Nanobody design against a Bacteroidota DUF6970 protein

The target was a DUF6970 domain-containing protein from Bacteroidota, possibly just one domain of it. The site spanned a helix, strands and adjoining loops.

Target sequence: MKYILLMSAGLMIFAACNKSGKITGGSACIKGKVTDFRSGTEICSSGATVKQYTFQSQNVYVFDQGTCGADFARPVLHENCDTLGFLGGIAGNGAINGQHFYDNATYVSTIWSN

Starting nanobody: QVKLQESGGGLVQPGESLTLSCAVSVRMFYAYDLGWYRQAPGKQREMVASISAVGDTKYLDSVKGRFTVSRDNTKNTVKLQMNSLKPEDTAIYYCNAKFVGSRPLQEYWGQGTQVTVSS

Predicted structure:
Amino acid sequence: MKYILLMSAGLMIFAACNKSGKITGGSACIKGKVTDFRSGTEICSSGATVKQYTFQSQNVYVFDQGTCGADFARPVLHENCDTLGFLGGIAGNGAINGQHFYDNATYVSTIWSN
Amino acid sequence: QVKLQESGGGLVQPGESLTLSCAVSVRMFYAYDLGWYRQAPGKQREMVASISAVGDTKYLDSVKGRFTVSRDNTKNTVKLQMNSLKPEDTAIYYCNAKFVGSRPLQEYWGQGTQVTVSS
């Protein structure tokens, strides 16, 4: 009788729990995108966020994969899930729709984090 | 597992229309550039239409004004509306998705759907 089964079960349960953070905002479409985002392998196991801002008089959402890798680009989505642009990445982009994002956006809330 | 599934191909008469659709099974669909390519027998594959993650479109000159590409980030689909079809549009049409975030580009292809415009 071997203990191999116990180690395997413990590891799988632990990984799943880290991605179940509560979603506290956004449209139905944005909530669906956050659900997909938090369950994906494209984000860090901790330090990933989705933050809401007001930008150019609209609600927008920055999907931040976290800091476990270099040169991540952060998609910026409109409330209707259209992609407005990307922040960061290899090019170090800071502009969305022709304006520097953080100079012209007002933070509203973090609607999800892990 | 990424999967691109095309639909909507078929046999039509000149001047008729078809709508191609591609279901793209990825988690960050909003971070992909999408496109439609075609390949006729004996020819190289060519880009027909593309739509970037932010909605910018490009078209092959011979299809401008007849074809329209669109994307739906809610349904994770990309569509190609093909109007005023000509026999020269006969080809296998492929859906393409390119991840364009911070990581090296990853590119995925569908299996293709046949469009045949009778002569």

Structures and outcomes alike were computed, with binding judged from modelled complexes rather than measured. Each step made swaps in the working design, the best nanobody so far, and was compared with it. Numbering is sequential along each chain.

The first step changed tyrosine 30 to isoleucine in CDR1 and serine 102 to leucine in CDR3, for a large predicted loss. Tyr30 had rested against the target's Lys33, Pro75 and Leu77, and Ser102 against its Phe72. The variant could not be placed reliably, leaving the cause unclear.

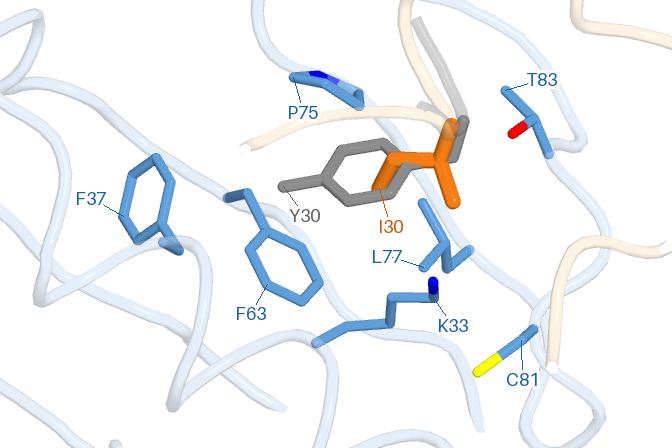
Tyrosine 30 to isoleucine near Lys33, Pro75 and Leu77, with the old side chain gray, the new one orange and target residues blue. These views use one predicted model apiece and draw its polar contacts as dashes; the text follows the consensus of the predictions, so the two can differ.

Changing glycine 101 to glutamate and serine 102 to asparagine left predicted affinity about level. Glu101 reached the target's Phe86 and hydrogen-bonded to Asn93 and the Ile90 backbone, while Asn102 bonded to its Gln65 and Ala73 backbone. The cost of shedding water may have offset these bonds. Neither swap was kept.

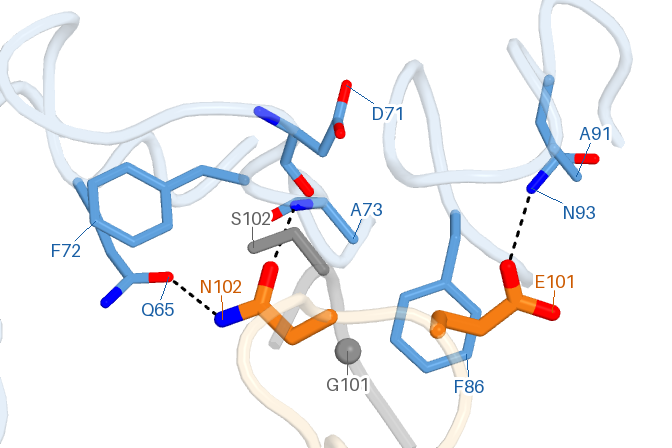
Glycine 101 to glutamate and serine 102 to asparagine, near the target's Gln65, Phe86 and Asn93.

Alanine 53 to valine in CDR2, with serine 102 to proline, was expected to hurt badly. The small originals had touched the target's Phe86 and Phe72 respectively. Crowding or a stiffened loop was possible, but no dependable complex emerged.

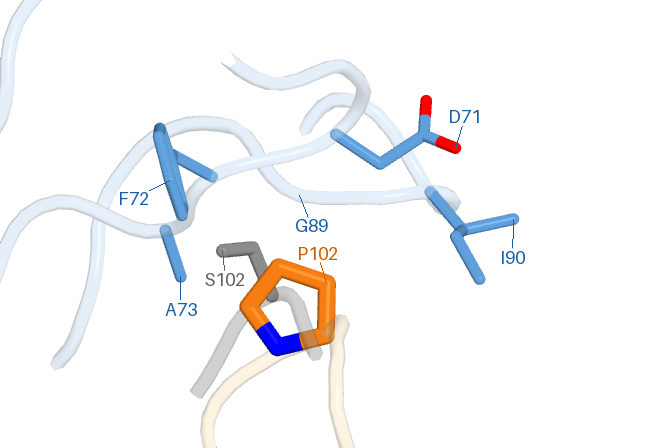
Serine 102 to proline, near the target's Asp71, Phe72 and Ala73.

Alanine 53 to glutamine, alone, was expected to reduce affinity sharply. Placement was again uncertain, though the space beside the target's Phe86 probably suited a methyl group better than a long polar chain.

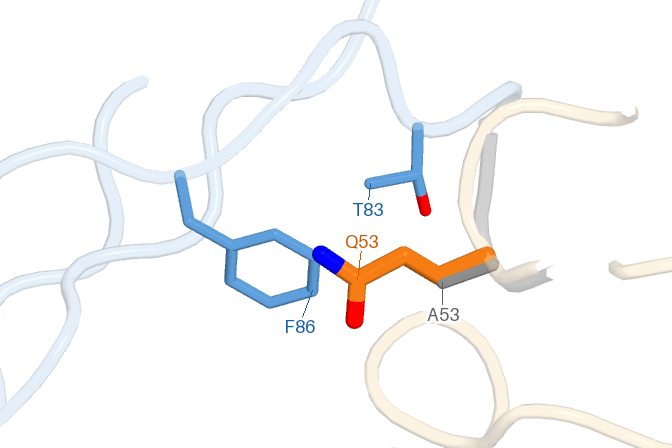
Alanine 53 to glutamine, laid onto the earlier design's pose, near the target's Thr83 and Phe86.

Arginine 27 to asparagine and valine 54 to leucine gave a large predicted loss. Asn27 still touched the target's Gly40 and bonded to the Ser39 backbone, and Leu54 extended from the target's Thr83 to Phe86. Elsewhere, the nanobody's Ser102 left Phe72 and its framework Asn73 lost a bond to the target's Cys81. Neither swap could be singled out.

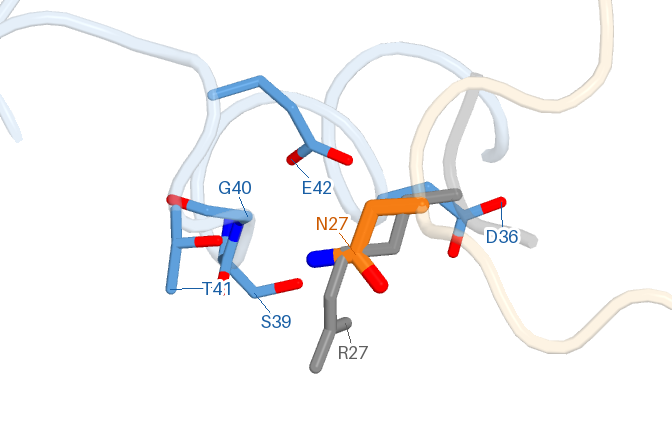
Arginine 27 to asparagine, near the target's Ser39 and Gly40.

Tyrosine 30 to phenylalanine produced a predicted gain. The ring stayed against the target's Lys33, Pro75 and Leu77 and now met Phe63, while the backbone bond to Thr83 held. Removing the hydroxyl probably suited this largely nonpolar pocket. The variant became the working design.

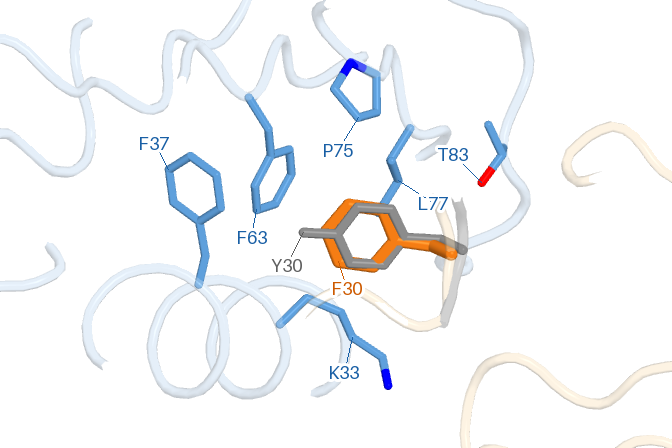
Tyrosine 30 to phenylalanine, among the target's Lys33, Phe63, Pro75 and Leu77.

Valine 54 to isoleucine made no appreciable predicted difference. Both side chains leaned on the target's Thr83, and the extra carbon found no new partner. Valine stayed.

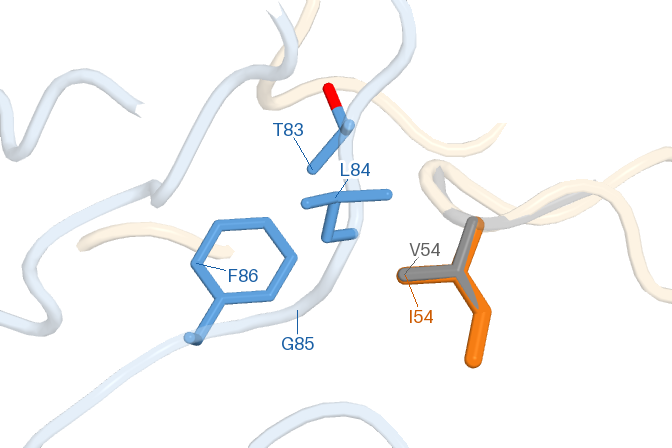
Valine 54 to isoleucine, near the target's Thr83 and Leu84.

With phenylalanine 99 to valine and valine 100 to leucine, the nanobody was expected to be a much weaker binder. These CDR3 positions lost their hold on the target's Glu42 and Phe86 respectively. The pose shifted and the nanobody's Gly101 lost its backbone bond to the target's Ala73, suggesting a displaced loop.

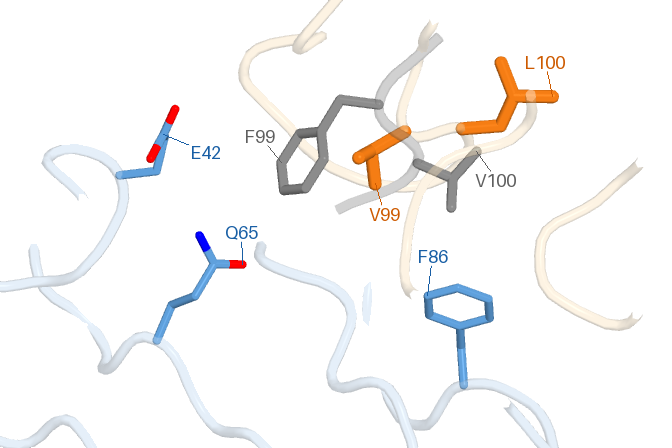
Phenylalanine 99 to valine and valine 100 to leucine, near the target's Glu42, Gln65 and Phe86.

Arginine 27 to lysine and phenylalanine 99 to arginine were together expected to enhance affinity. Lys27 kept only a contact with the target's Gly40. Where Phe99 had merely touched the target's acidic Glu42, Arg99 formed a salt bridge, also meeting Phe72 and bonding to Gln65 and the Ala73 backbone. The nanobody's Tyr32 gained a bond to Glu42 too. Charge complementarity was a plausible reason, though Arg99 was not tried alone. Both swaps entered the working design.

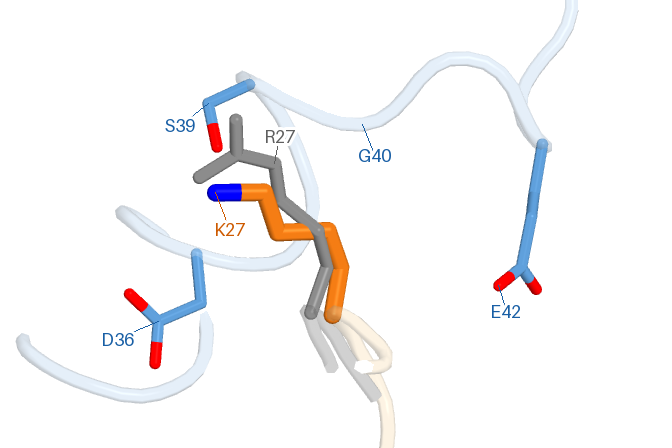
Arginine 27 to lysine, near the target's Asp36, Ser39 and Gly40.

Phenylalanine 30 to tyrosine, with alanine 31 to tryptophan, brought a large predicted loss. Trp31 added contacts with the target's Phe37 and Gln65, but Tyr30 lacked the Phe63 contact and the backbone bond to Thr83. The nanobody's Lys27 and Met28 also lost contacts, so the added bulk may have pushed CDR1 out of place.

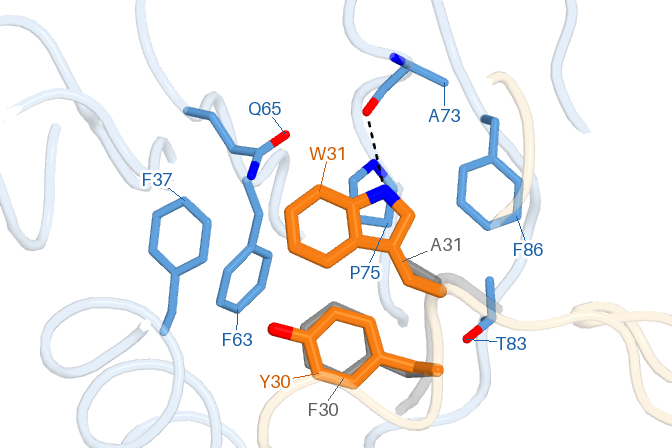
Phenylalanine 30 to tyrosine and alanine 31 to tryptophan, near the target's Phe37, Phe63, Pro75 and Phe86.

Alanine 53 to threonine and serine 102 to arginine were expected to hurt. Thr53 added a contact with the target's Thr83, and Arg102 made a salt bridge to its Glu42. However, the nanobody's Arg99 let go of the target's Phe72 and Ala73, perhaps because the arginines competed for space.

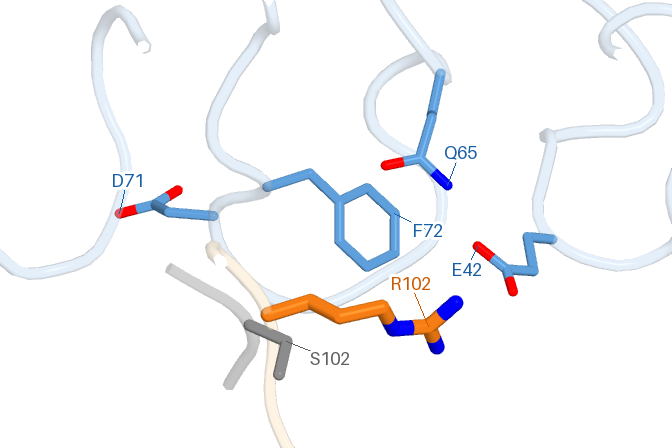
Serine 102 to arginine, near the target's Glu42, Gln65 and Phe72.

Valine 26 to threonine and glycine 101 to arginine yielded a predicted gain. Val26 had made no lasting contact, whereas Thr26's hydroxyl could bond to the target's Glu42. Arg101 retained the backbone bond to the target's Ala73, lay along Ala73 and Ala91, and bonded to the Phe86 backbone. Either could have helped, and both joined the working design.

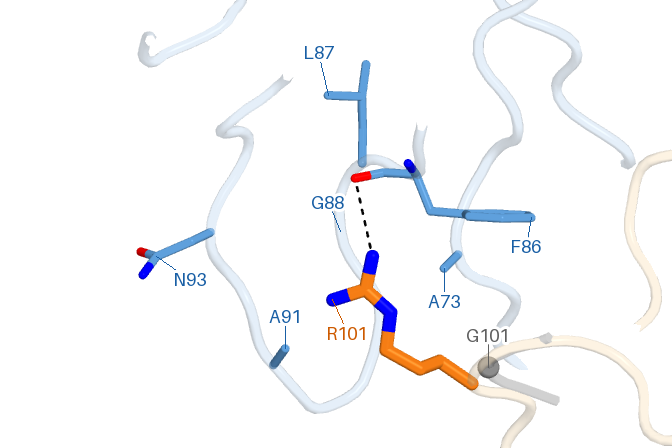
Glycine 101 to arginine, near the target's Ala73, Phe86 and Ala91.

Methionine 28 to asparagine and valine 54 to histidine were expected to reduce affinity greatly. Met28 had lain against the target's Phe37 and Gln65, and Val54 against its Thr83 and Leu84. Polar replacements may have suited these spots poorly, but the model was too uncertain to tell.

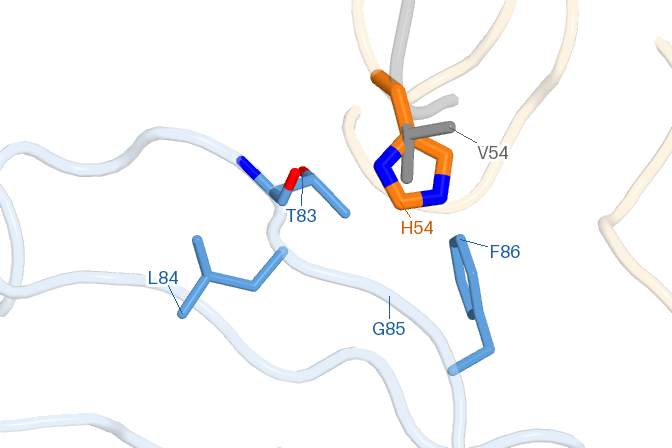
Valine 54 to histidine, near the target's Thr83, Leu84 and Phe86.

Alanine 31 to valine and valine 100 to threonine were predicted to be roughly neutral. Val31 held the target's Pro75 and picked up Phe86, while Thr100 left Phe86 and only grazed Ile90. The nanobody's Thr26 and Tyr32 lost their bonds to the target's Glu42 as its framework gained others. The pair was not kept.

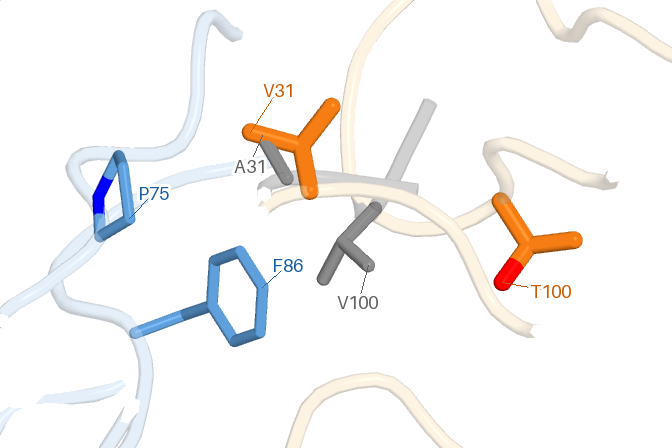
Alanine 31 to valine and valine 100 to threonine, near the target's Pro75 and Phe86.

Tyrosine 32 to lysine caused a large predicted loss. Despite its positive charge, lysine did not replace tyrosine's bond to the target's Glu42. The nanobody's Phe30 also slipped from the target's Leu77 and Thr83, suggesting that the ring at 32 had braced CDR1.

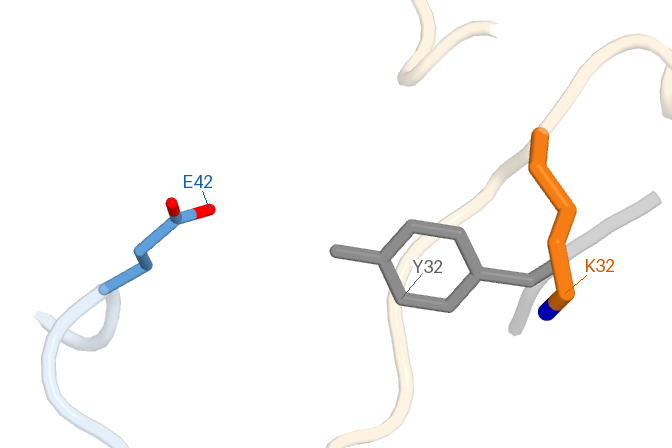
Tyrosine 32 to lysine, beside the target's Glu42.

Tyrosine 32 to tryptophan left expected affinity essentially unchanged. Trp32 only brushed the target's Glu42, but the nanobody's Phe30 kept its contacts. An aromatic ring therefore seemed more important here than the hydrogen bond. Tyrosine was retained.

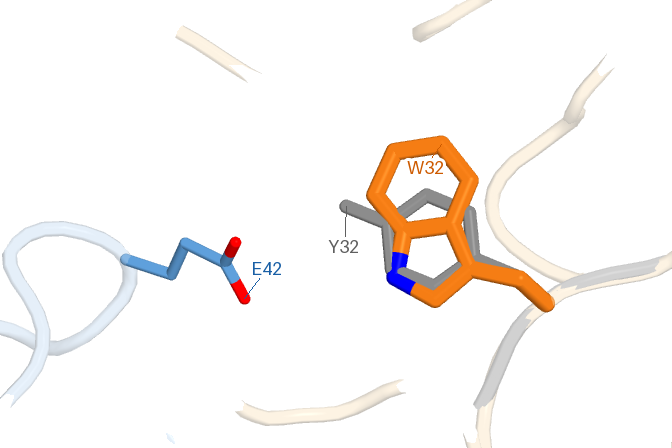
Tyrosine 32 to tryptophan, beside the target's Glu42.

Valine 100 to glycine and arginine 103 to lysine were expected to make a weaker binder. Gly100 gave up the target's Phe86. Lys103 touched the target's Ile90 and kept the backbone bond to Asp71, but lost that salt bridge. The nanobody's Arg101 lost its hydrogen bonds too, possibly because glycine loosened the loop.

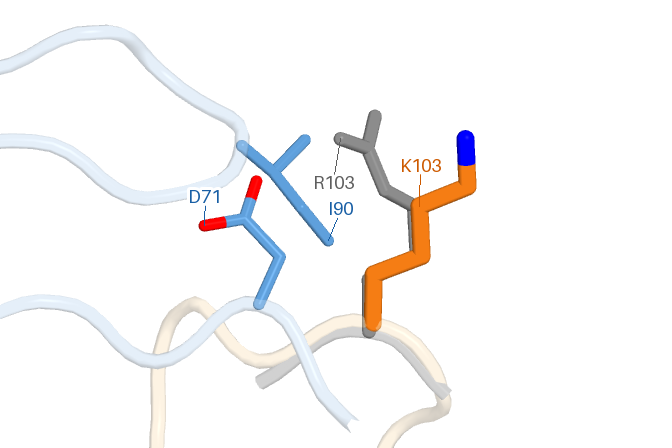
Arginine 103 to lysine, near the target's Asp71 and Ile90.

The best design overall carried valine 26 to threonine, arginine 27 to lysine, tyrosine 30 to phenylalanine, phenylalanine 99 to arginine and glycine 101 to arginine. It was expected to be a much stronger binder than the start, with a confidently modelled interface.

Final nanobody: QVKLQESGGGLVQPGESLTLSCAVSTKMFFAYDLGWYRQAPGKQREMVASISAVGDTKYLDSVKGRFTVSRDNTKNTVKLQMNSLKPEDTAIYYCNAKRVRSRPLQEYWGQGTQVTVSS

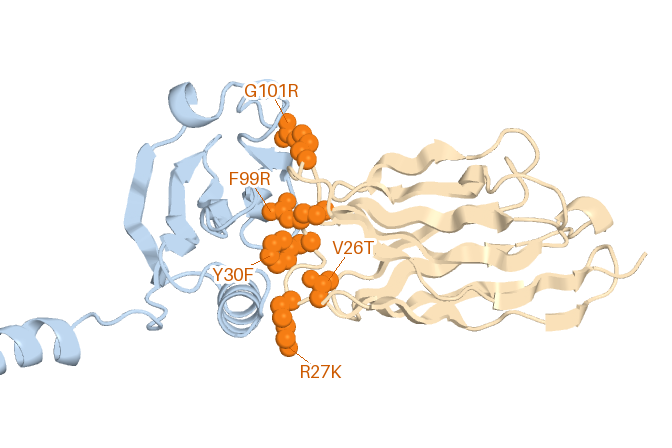
The final complex, target pale blue and nanobody pale orange, with side chains that differ from the start as orange spheres.

The predictions favored phenylalanine at nanobody position 30, in the pocket formed by the target's Lys33, Phe63, Pro75 and Leu77, with an aromatic residue at 32 and Met28 retained against the target's Phe37. Around the target's Phe86 they favored compact side chains, alanine at 53 and valine at 100, although threonine at 100 was tolerated alongside valine at 31. Valine or isoleucine served at 54.

On the polar side, the favored design placed Thr26 by the target's Glu42 and ran arginines at 99, 101 and 103 along the target's Asp71 to Ala73 loop, with serine at 102. Arg99 ended up bonded to the target's Gln65 and Ala73, without its earlier salt bridge, and none of these arginines was tested alone. The predictions argued most clearly against glutamine at 53 and lysine at 32. Paired swaps also cautioned against great bulk at 31, a polar residue at 28, glycine at 100, and leucine, proline or arginine at 102.